The target is the type I-E CRISPR-associated protein Cse2/CasB from Beijerinckiaceae.

Target sequence: MTQLDAPEQTASPEEERGIGFALVNEVRGLLNAERRGDLAELRRLDPDQPQAPAFFRILARVAPEAGVESMRRYAHYLRILALNPDALSNDRLGAVMAAAGLSESRVQRMLTARGESLHDQLRLIARRLANAGNVPWSGFRDLLLTTDEDKVERKRMMIARDYWRALDRQQSQS

Starting minibinder sequence: SDEYIIKQFEKLAKGNKELTEEEVEDLIDFFKYLLKRKSAEEVIKILENVFKGSKQHEIQDRIAKEVLS

Computed backbone of the complex, before any changes:
Amino acid sequence: MTQLDAPEQTASPEEERGIGFALVNEVRGLLNAERRGDLAELRRLDPDQPQAPAFFRILARVAPEAGVESMRRYAHYLRILALNPDALSNDRLGAVMAAAGLSESRVQRMLTARGESLHDQLRLIARRLANAGNVPWSGFRDLLLTTDEDKVERKRMMIARDYWRALDRQQSQS
Amino acid sequence: SDEYIIKQFEKLAKGNKELTEEEVEDLIDFFKYLLKRKSAEEVIKILENVFKGSKQHEIQDRIAKEVLS
Repeated sequence: MTQLDAPEQTASPEEERGIGFALVNEVRGLLNAERRGDLAELRRLDPDQPQAPAFFRILARVAPEAGVESMRRYAHYLRILALNPDALSNDRLGAVMAAAGLSESRVQRMLTARGESLHDQLRLIARRLANAGNVPWSGFRDLLLTTDEDKVERKRMMIARDYWRALDRQQSQS
Repeated sequence: SDEYIIKQFEKLAKGNKELTEEEVEDLIDFFKYLLKRKSAEEVIKILENVFKGSKQHEIQDRIAKEVLS
């Protein structure tokens, strides 16, 4: 067999989530070291051509065996993390979206999006949250880096529950 | 280094709220990731520090078991 039967090396679901943690740490490290140029490179990553030196320096440390499909997913995530690294949090994405005033239709659109549409919706949401000062990295990791279909669907359901529960609480407090 | 994420999980583990199953899964996955880069002894020390002073001993034990299994 001289033909590749699968894409390059793909990390296990467990490894992909661990790499997600490491990517957050890398972006926070650039922030703490005041590497503004590197952060700008990450913000400007082209999802189809992620050929920035800052990106590949991170991958060499975090995921040196990553194949092309994994690299694209990491580029999408890093691009979001670099929008406002000072605002990164471990808050729950659904609750953060409700607090930021994102409409039900905007959130529903994000939760039903797949493929390239998902990437577009997530970047749009991430810009809104970065401007609001709270970018919850775990939810974006879950949606961008989870390759198991059943697991990612469970993540979507939990984000939805958190959003609508938070929205209901806002209404109850008025 | 992994210091930022360790600190974030410290906040969760040492807080008043019980960890959700999703957060426990994240911790397990993170510590398994650390095992690929660090000795088991180092990883256990980090886990112990994350839960230092926490009331969630049963969850800590569960995570340690899953990580080292």

The structures and binding effects described here come from model predictions, and experiments might show something different.

The first mutant, Y4E/E25K, is predicted to diminish binding sharply. In the starting design, Y4 in the binder's first helix rests against the target's V24, R28 and W137 and hydrogen-bonds to the backbone of L88. E25, in the binder's second helix, forms salt bridges with target R154 and K155. Glutamate at position 4 gives up the broad aromatic surface, while lysine at 25 brings a positive charge toward two others. The mutant has no reliable modelled pose, and either edit could be responsible. The starting design remains the running best.

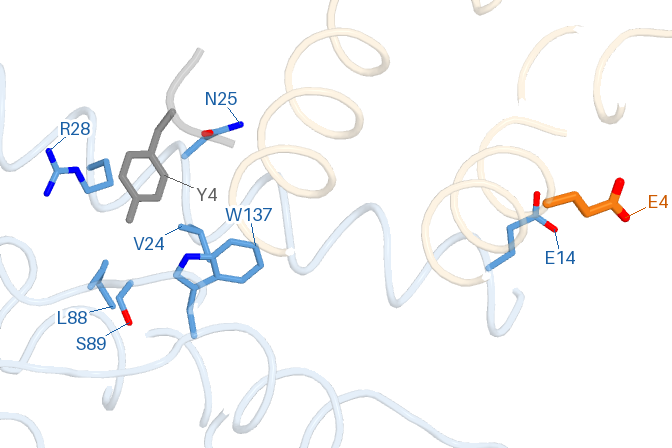
Y4E, with the mutant laid onto the earlier design's pose near target V24, R28, L88 and W137; the old side chain is gray, the new one orange and the target's residues blue. Throughout, dashed lines are the polar contacts of just the one model drawn; some don't hold up in repeat predictions, and the text doesn't count them.

With E22K, predicted binding is diminished. The binder's E22, in the second helix, also pairs with target R154 and K155, and after the charge reversal the binder cannot be placed with confidence. The likely cause is that an attraction to this basic patch has become a repulsion.

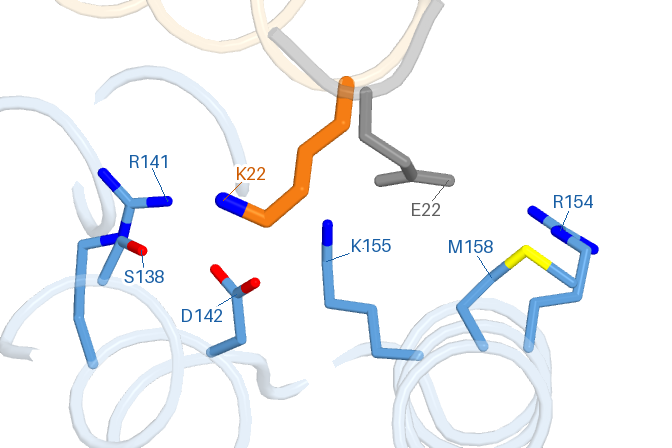
E22K near target R154, K155 and M158.

F30L is predicted to diminish binding greatly. The ring of F30, farther along the binder's second helix, lies against target F21, and no dependable pose emerges with leucine in its place. Leucine is hydrophobic too, but it is shorter and branched, so the contact may depend on the reach or flat face of phenylalanine.

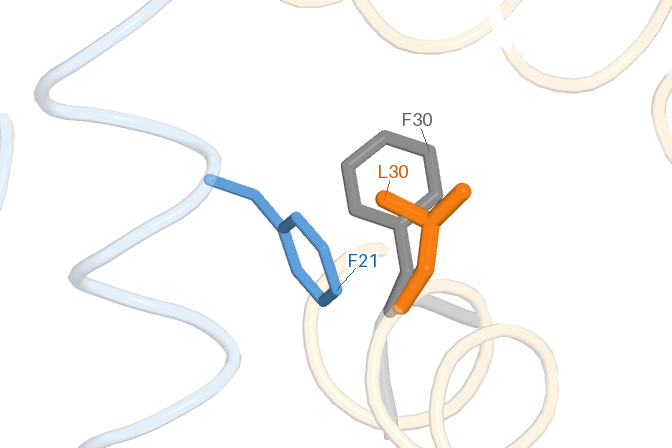
F30L beside target F21, with the mutant laid onto the earlier design's pose.

For I5M, the prediction is a boost in binding. The binder's I5 sits in the first helix among target F21, V24, N25 and W137, with a backbone hydrogen bond to N25, and methionine preserves all of this. The gains appear nearby: binder Q8 makes a backbone hydrogen bond to target N90, binder F9 reaches W137, and binder L12 meets N90. A flexible, unbranched side chain may let the whole helix settle more closely. I5M is carried forward as the running best.

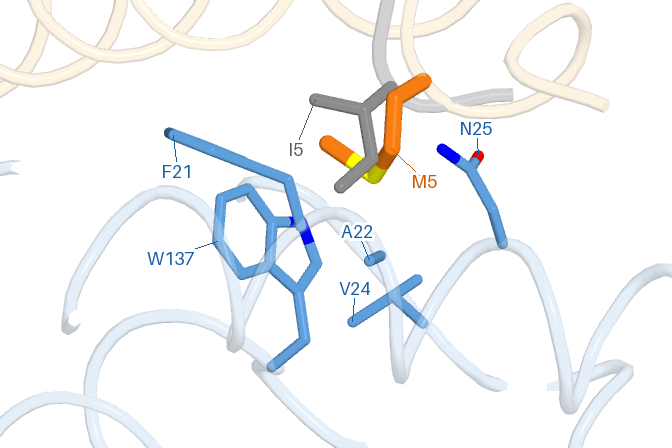
I5M among target F21, V24, N25 and W137.

The double mutant M5K/K32R is expected to diminish binding severely. Binder M5 fills the largely nonpolar site beside target F21, V24 and W137, while binder K32 in the second helix touches target E14 and forms a salt bridge with it. Arginine keeps that positive charge, whereas lysine at 5 introduces one where it would be costly to bury. This makes M5K the likelier culprit, but the edits are not tested apart and the mutant yields no credible pose.

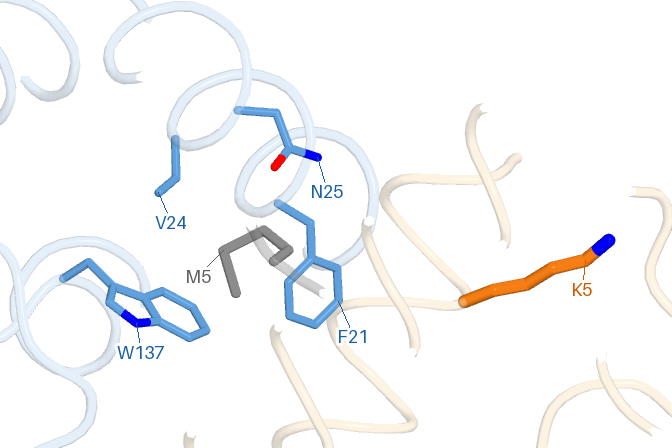
M5K near target F21, V24, N25 and W137, with the mutant laid onto the earlier design's pose.

Combining M5Y/E22A likewise diminishes predicted binding by a wide margin. In the running best, the binder's E22 lies against target R92 and M158 and pairs with R161, and alanine can supply neither its reach nor its charge. Tyrosine, meanwhile, may be too bulky for the space that binder M5 occupies. The placement of this mutant is uncertain, and the two effects cannot be separated.

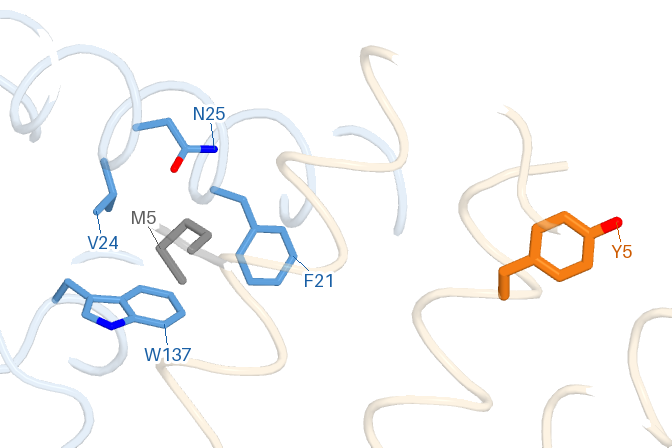
M5Y near target F21, V24, N25 and W137, with the mutant laid onto the earlier design's pose.

D26W is predicted to diminish binding drastically. From the binder's second helix, D26 forms salt bridges with target R17, R92 and R141. Tryptophan removes the negative charge and puts a large ring system in its place, leaving no convincing pose. Lost attraction and crowding could both contribute.

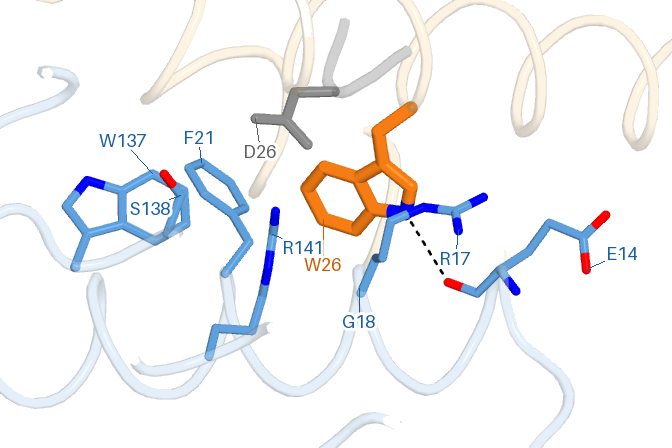
D26W near target R17, F21, W137 and R141.

D26N is also predicted to diminish binding, though less than tryptophan does. Asparagine is nearly the same size as aspartate but neutral. The salt bridges give way to a hydrogen bond with target R141, and binder L12 loses touch with target N90. Because the shape hardly changes, this mutant suggests that the charge itself matters among these arginines.

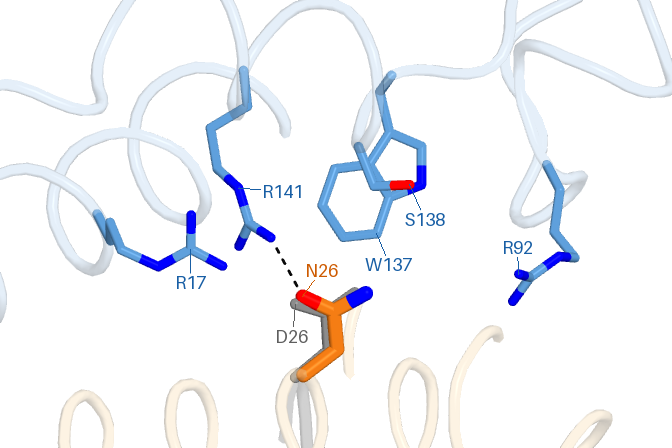
D26N near target R17, R92 and R141.

With M5A/E23P, the model predicts greatly diminished binding. Alanine at binder position 5 keeps the backbone hydrogen bond to target N25 but loses methionine's side-chain packing. Binder E23 only grazes target R92, and proline there has no lasting contact, though it could disturb the second helix. The binder shifts: its Y4 now packs against and hydrogen-bonds to target N25, and its Q8 meets W137, but the contacts that came with I5M disappear. An underfilled site at position 5 is a plausible cause, although the proline may share the blame.

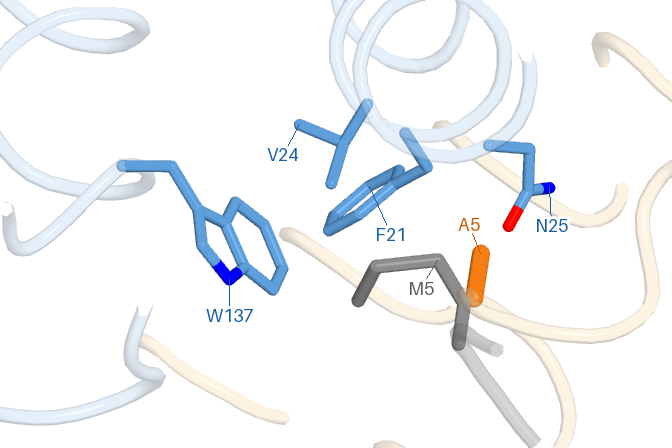
M5A among target F21, V24, N25 and W137.

L12T/Y33L is expected to diminish binding steeply. Binder L12 in the first helix touches target N90, and binder Y33 in the second spreads over G18, F21 and A22. Target glycine and alanine leave a shallow surface that a flat ring can cover well. Leucine offers less coverage, and threonine is both smaller than L12 and less suited to a helix. No trustworthy pose is found to show which loss matters more.

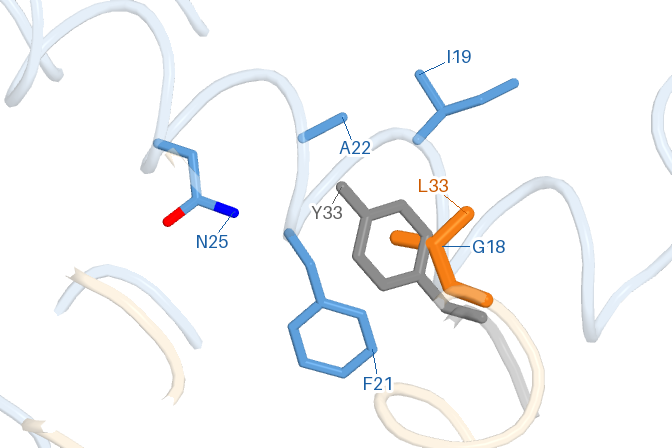
Y33L near target G18, F21 and A22, with the mutant laid onto the earlier design's pose.

Y4F/M5H is predicted to boost binding. At binder position 4, phenylalanine gives up the hydrogen bond to the backbone of target L88 and packs against that residue instead, while staying on V24 and R28. Histidine at 5 retains the packing on target F21, V24 and W137 and hydrogen-bonds to N25 and the backbone of F21. Elsewhere, binder Q8 gains a hydrogen bond to the backbone of target N90 and binder Y33 gains one to N25, while binder L12 leaves N90. A compact ring that can be neutral and still make hydrogen bonds seems well matched to a nonpolar site with a polar rim. Neither edit can be credited alone, and both enter the running best.

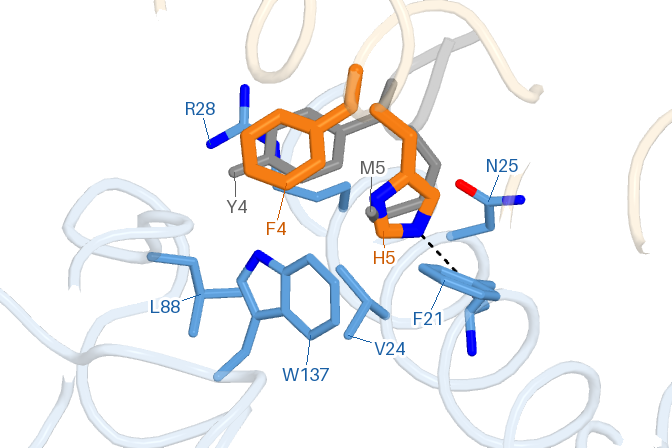
Y4F/M5H near target F21, V24, N25, R28, L88 and W137.

E48R leaves predicted binding essentially unchanged. Position 48 is in the binder's third helix, where neither side chain keeps contact with the target, which probably explains why a charge reversal is tolerated. The model does lose the hydrogen bond from binder H5 to target N25 and the salt bridge from binder E22 to target R161, so these may be dispensable. The edit is not kept.

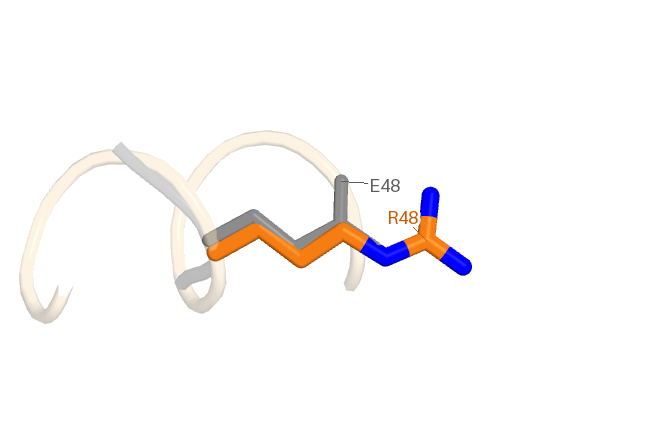
E48R, with no target residue close enough to be drawn.

Introducing D2T diminishes predicted binding. Near the start of the binder's first helix, D2 hydrogen-bonds to target N25, whereas threonine only brushes it. The hydroxyl on a short, branched side chain is apparently a poor substitute for the carboxylate as a partner for this amide.

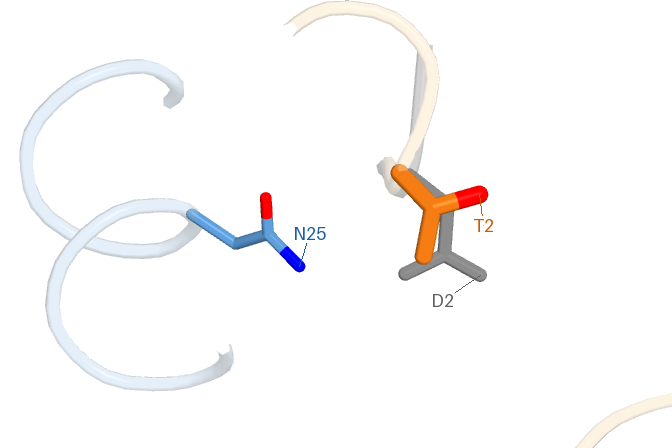
D2T beside target N25.

F30D is predicted to diminish binding heavily. It replaces the binder ring that rests on target F21 with a small charged group, and the mutant has no well-defined pose. Acidic residues serve the binder near the target's arginines, but here aspartate would presumably lose water while offering little packing in return.

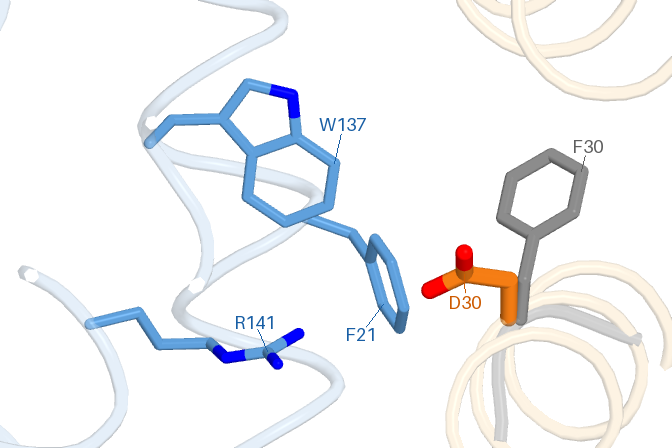
F30D near target F21, W137 and R141, with the mutant laid onto the earlier design's pose.

Predicted binding is also much diminished by F30P. Proline lacks the reach of the binder's phenylalanine toward target F21 and cannot donate the backbone hydrogen bond that a helix needs. Either defect could explain why the binder is no longer placed reliably.

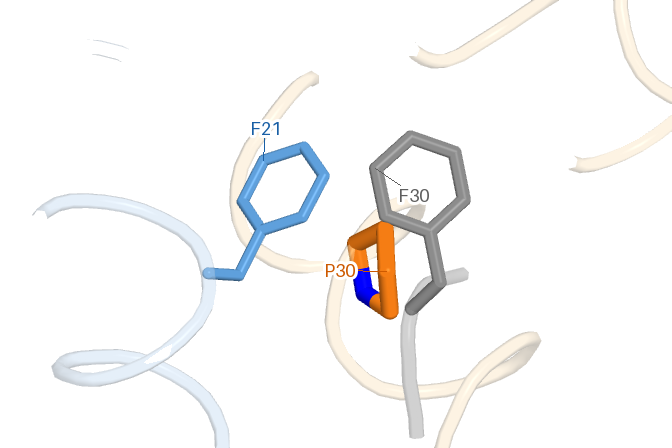
F30P beside target F21.

F30M is predicted to diminish binding, but not as far as aspartate or proline. The binder's methionine still packs against target F21. Its long, pliable side chain probably reaches where leucine could not, while only partly replacing the fit between two aromatic rings.

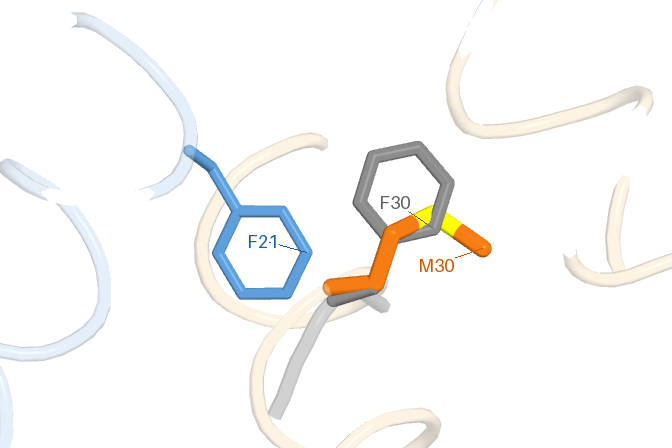
F30M beside target F21.

For F30T, the model predicts strongly diminished binding. Threonine is short, partly polar and branched next to the backbone, and no secure pose replaces the one in which binder F30 meets target F21. Together, the substitutions here suggest a need for nonpolar reach, best supplied by the ring.

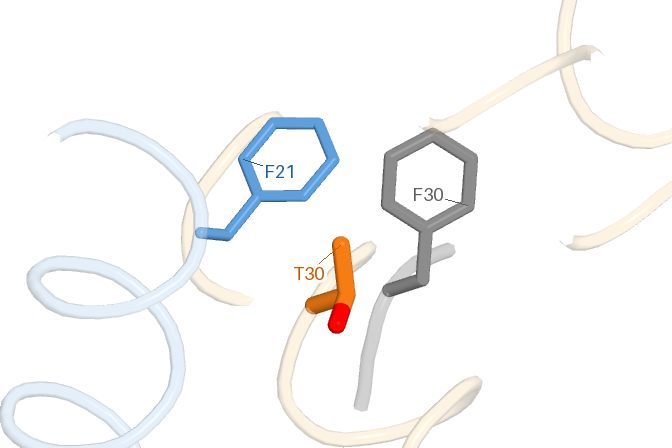
F30T beside target F21.

T20E is predicted to boost binding. T20 lies in the loop between the binder's first two helices and has no persistent contact with the target. Glutamate forms salt bridges with target R161 and R165, so its length and charge appear to extend the interface along the basic surface. The edit joins the running best.

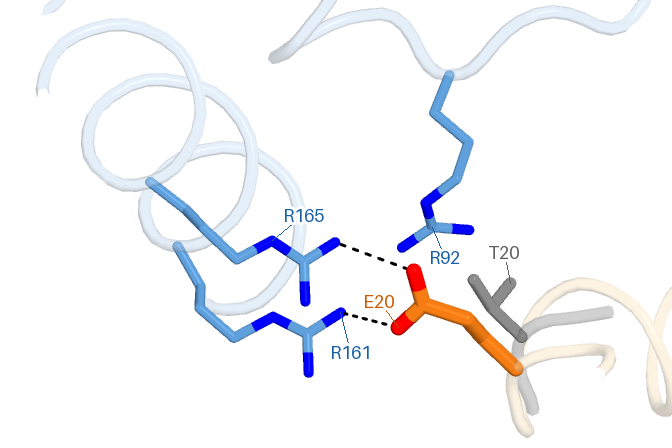
T20E near target R92, R161 and R165.

The best design overall carries Y4F/I5H/T20E. It is predicted to bind far better than the starting design, and its interface is modelled with confidence.

Final sequence: SDEFHIKQFEKLAKGNKELEEEEVEDLIDFFKYLLKRKSAEEVIKILENVFKGSKQHEIQDRIAKEVLS

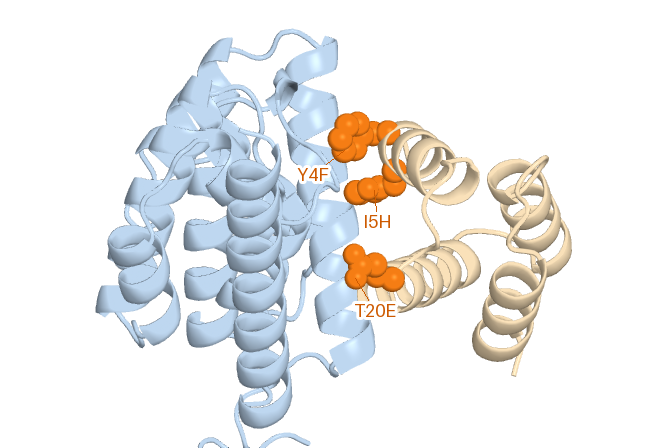
The whole final complex, with the target pale blue, the binder pale orange and the side chains that differ from the start shown as orange spheres.

The predictions favor a binder that surrounds target F21 with rings, supplied here by H5, F9, F30 and Y33. Phenylalanine is preferred to every replacement tried at binder position 30. At position 5, they favor a medium-sized, uncharged side chain against target V24 and W137: methionine, or histidine in combination with F4, whose ring covers target V24, R28 and L88. Hydrogen bonds border this core, from binder D2 and Y33 to target N25 and from binder Q8 to target N90.

Beside the core, the predictions favor acidic side chains facing the target's basic residues. Binder E20 pairs with target R161 and R165, E22 with R92, E25 with K155, D26 with R141 and D29 with R17. Some partners vary between models, so the charge of this face seems more important than any exact pairing. The predictions argue against reversing the charge at binder position 22, neutralizing or enlarging 26, giving up the ring at 30, or trading the hydrogen bond at 2 for a glancing contact. Less certainly, since these edits come in pairs, they also disfavor a charged, very small or oversized residue at 5, a positive charge at 25, and loss of the rings at 4 and 33.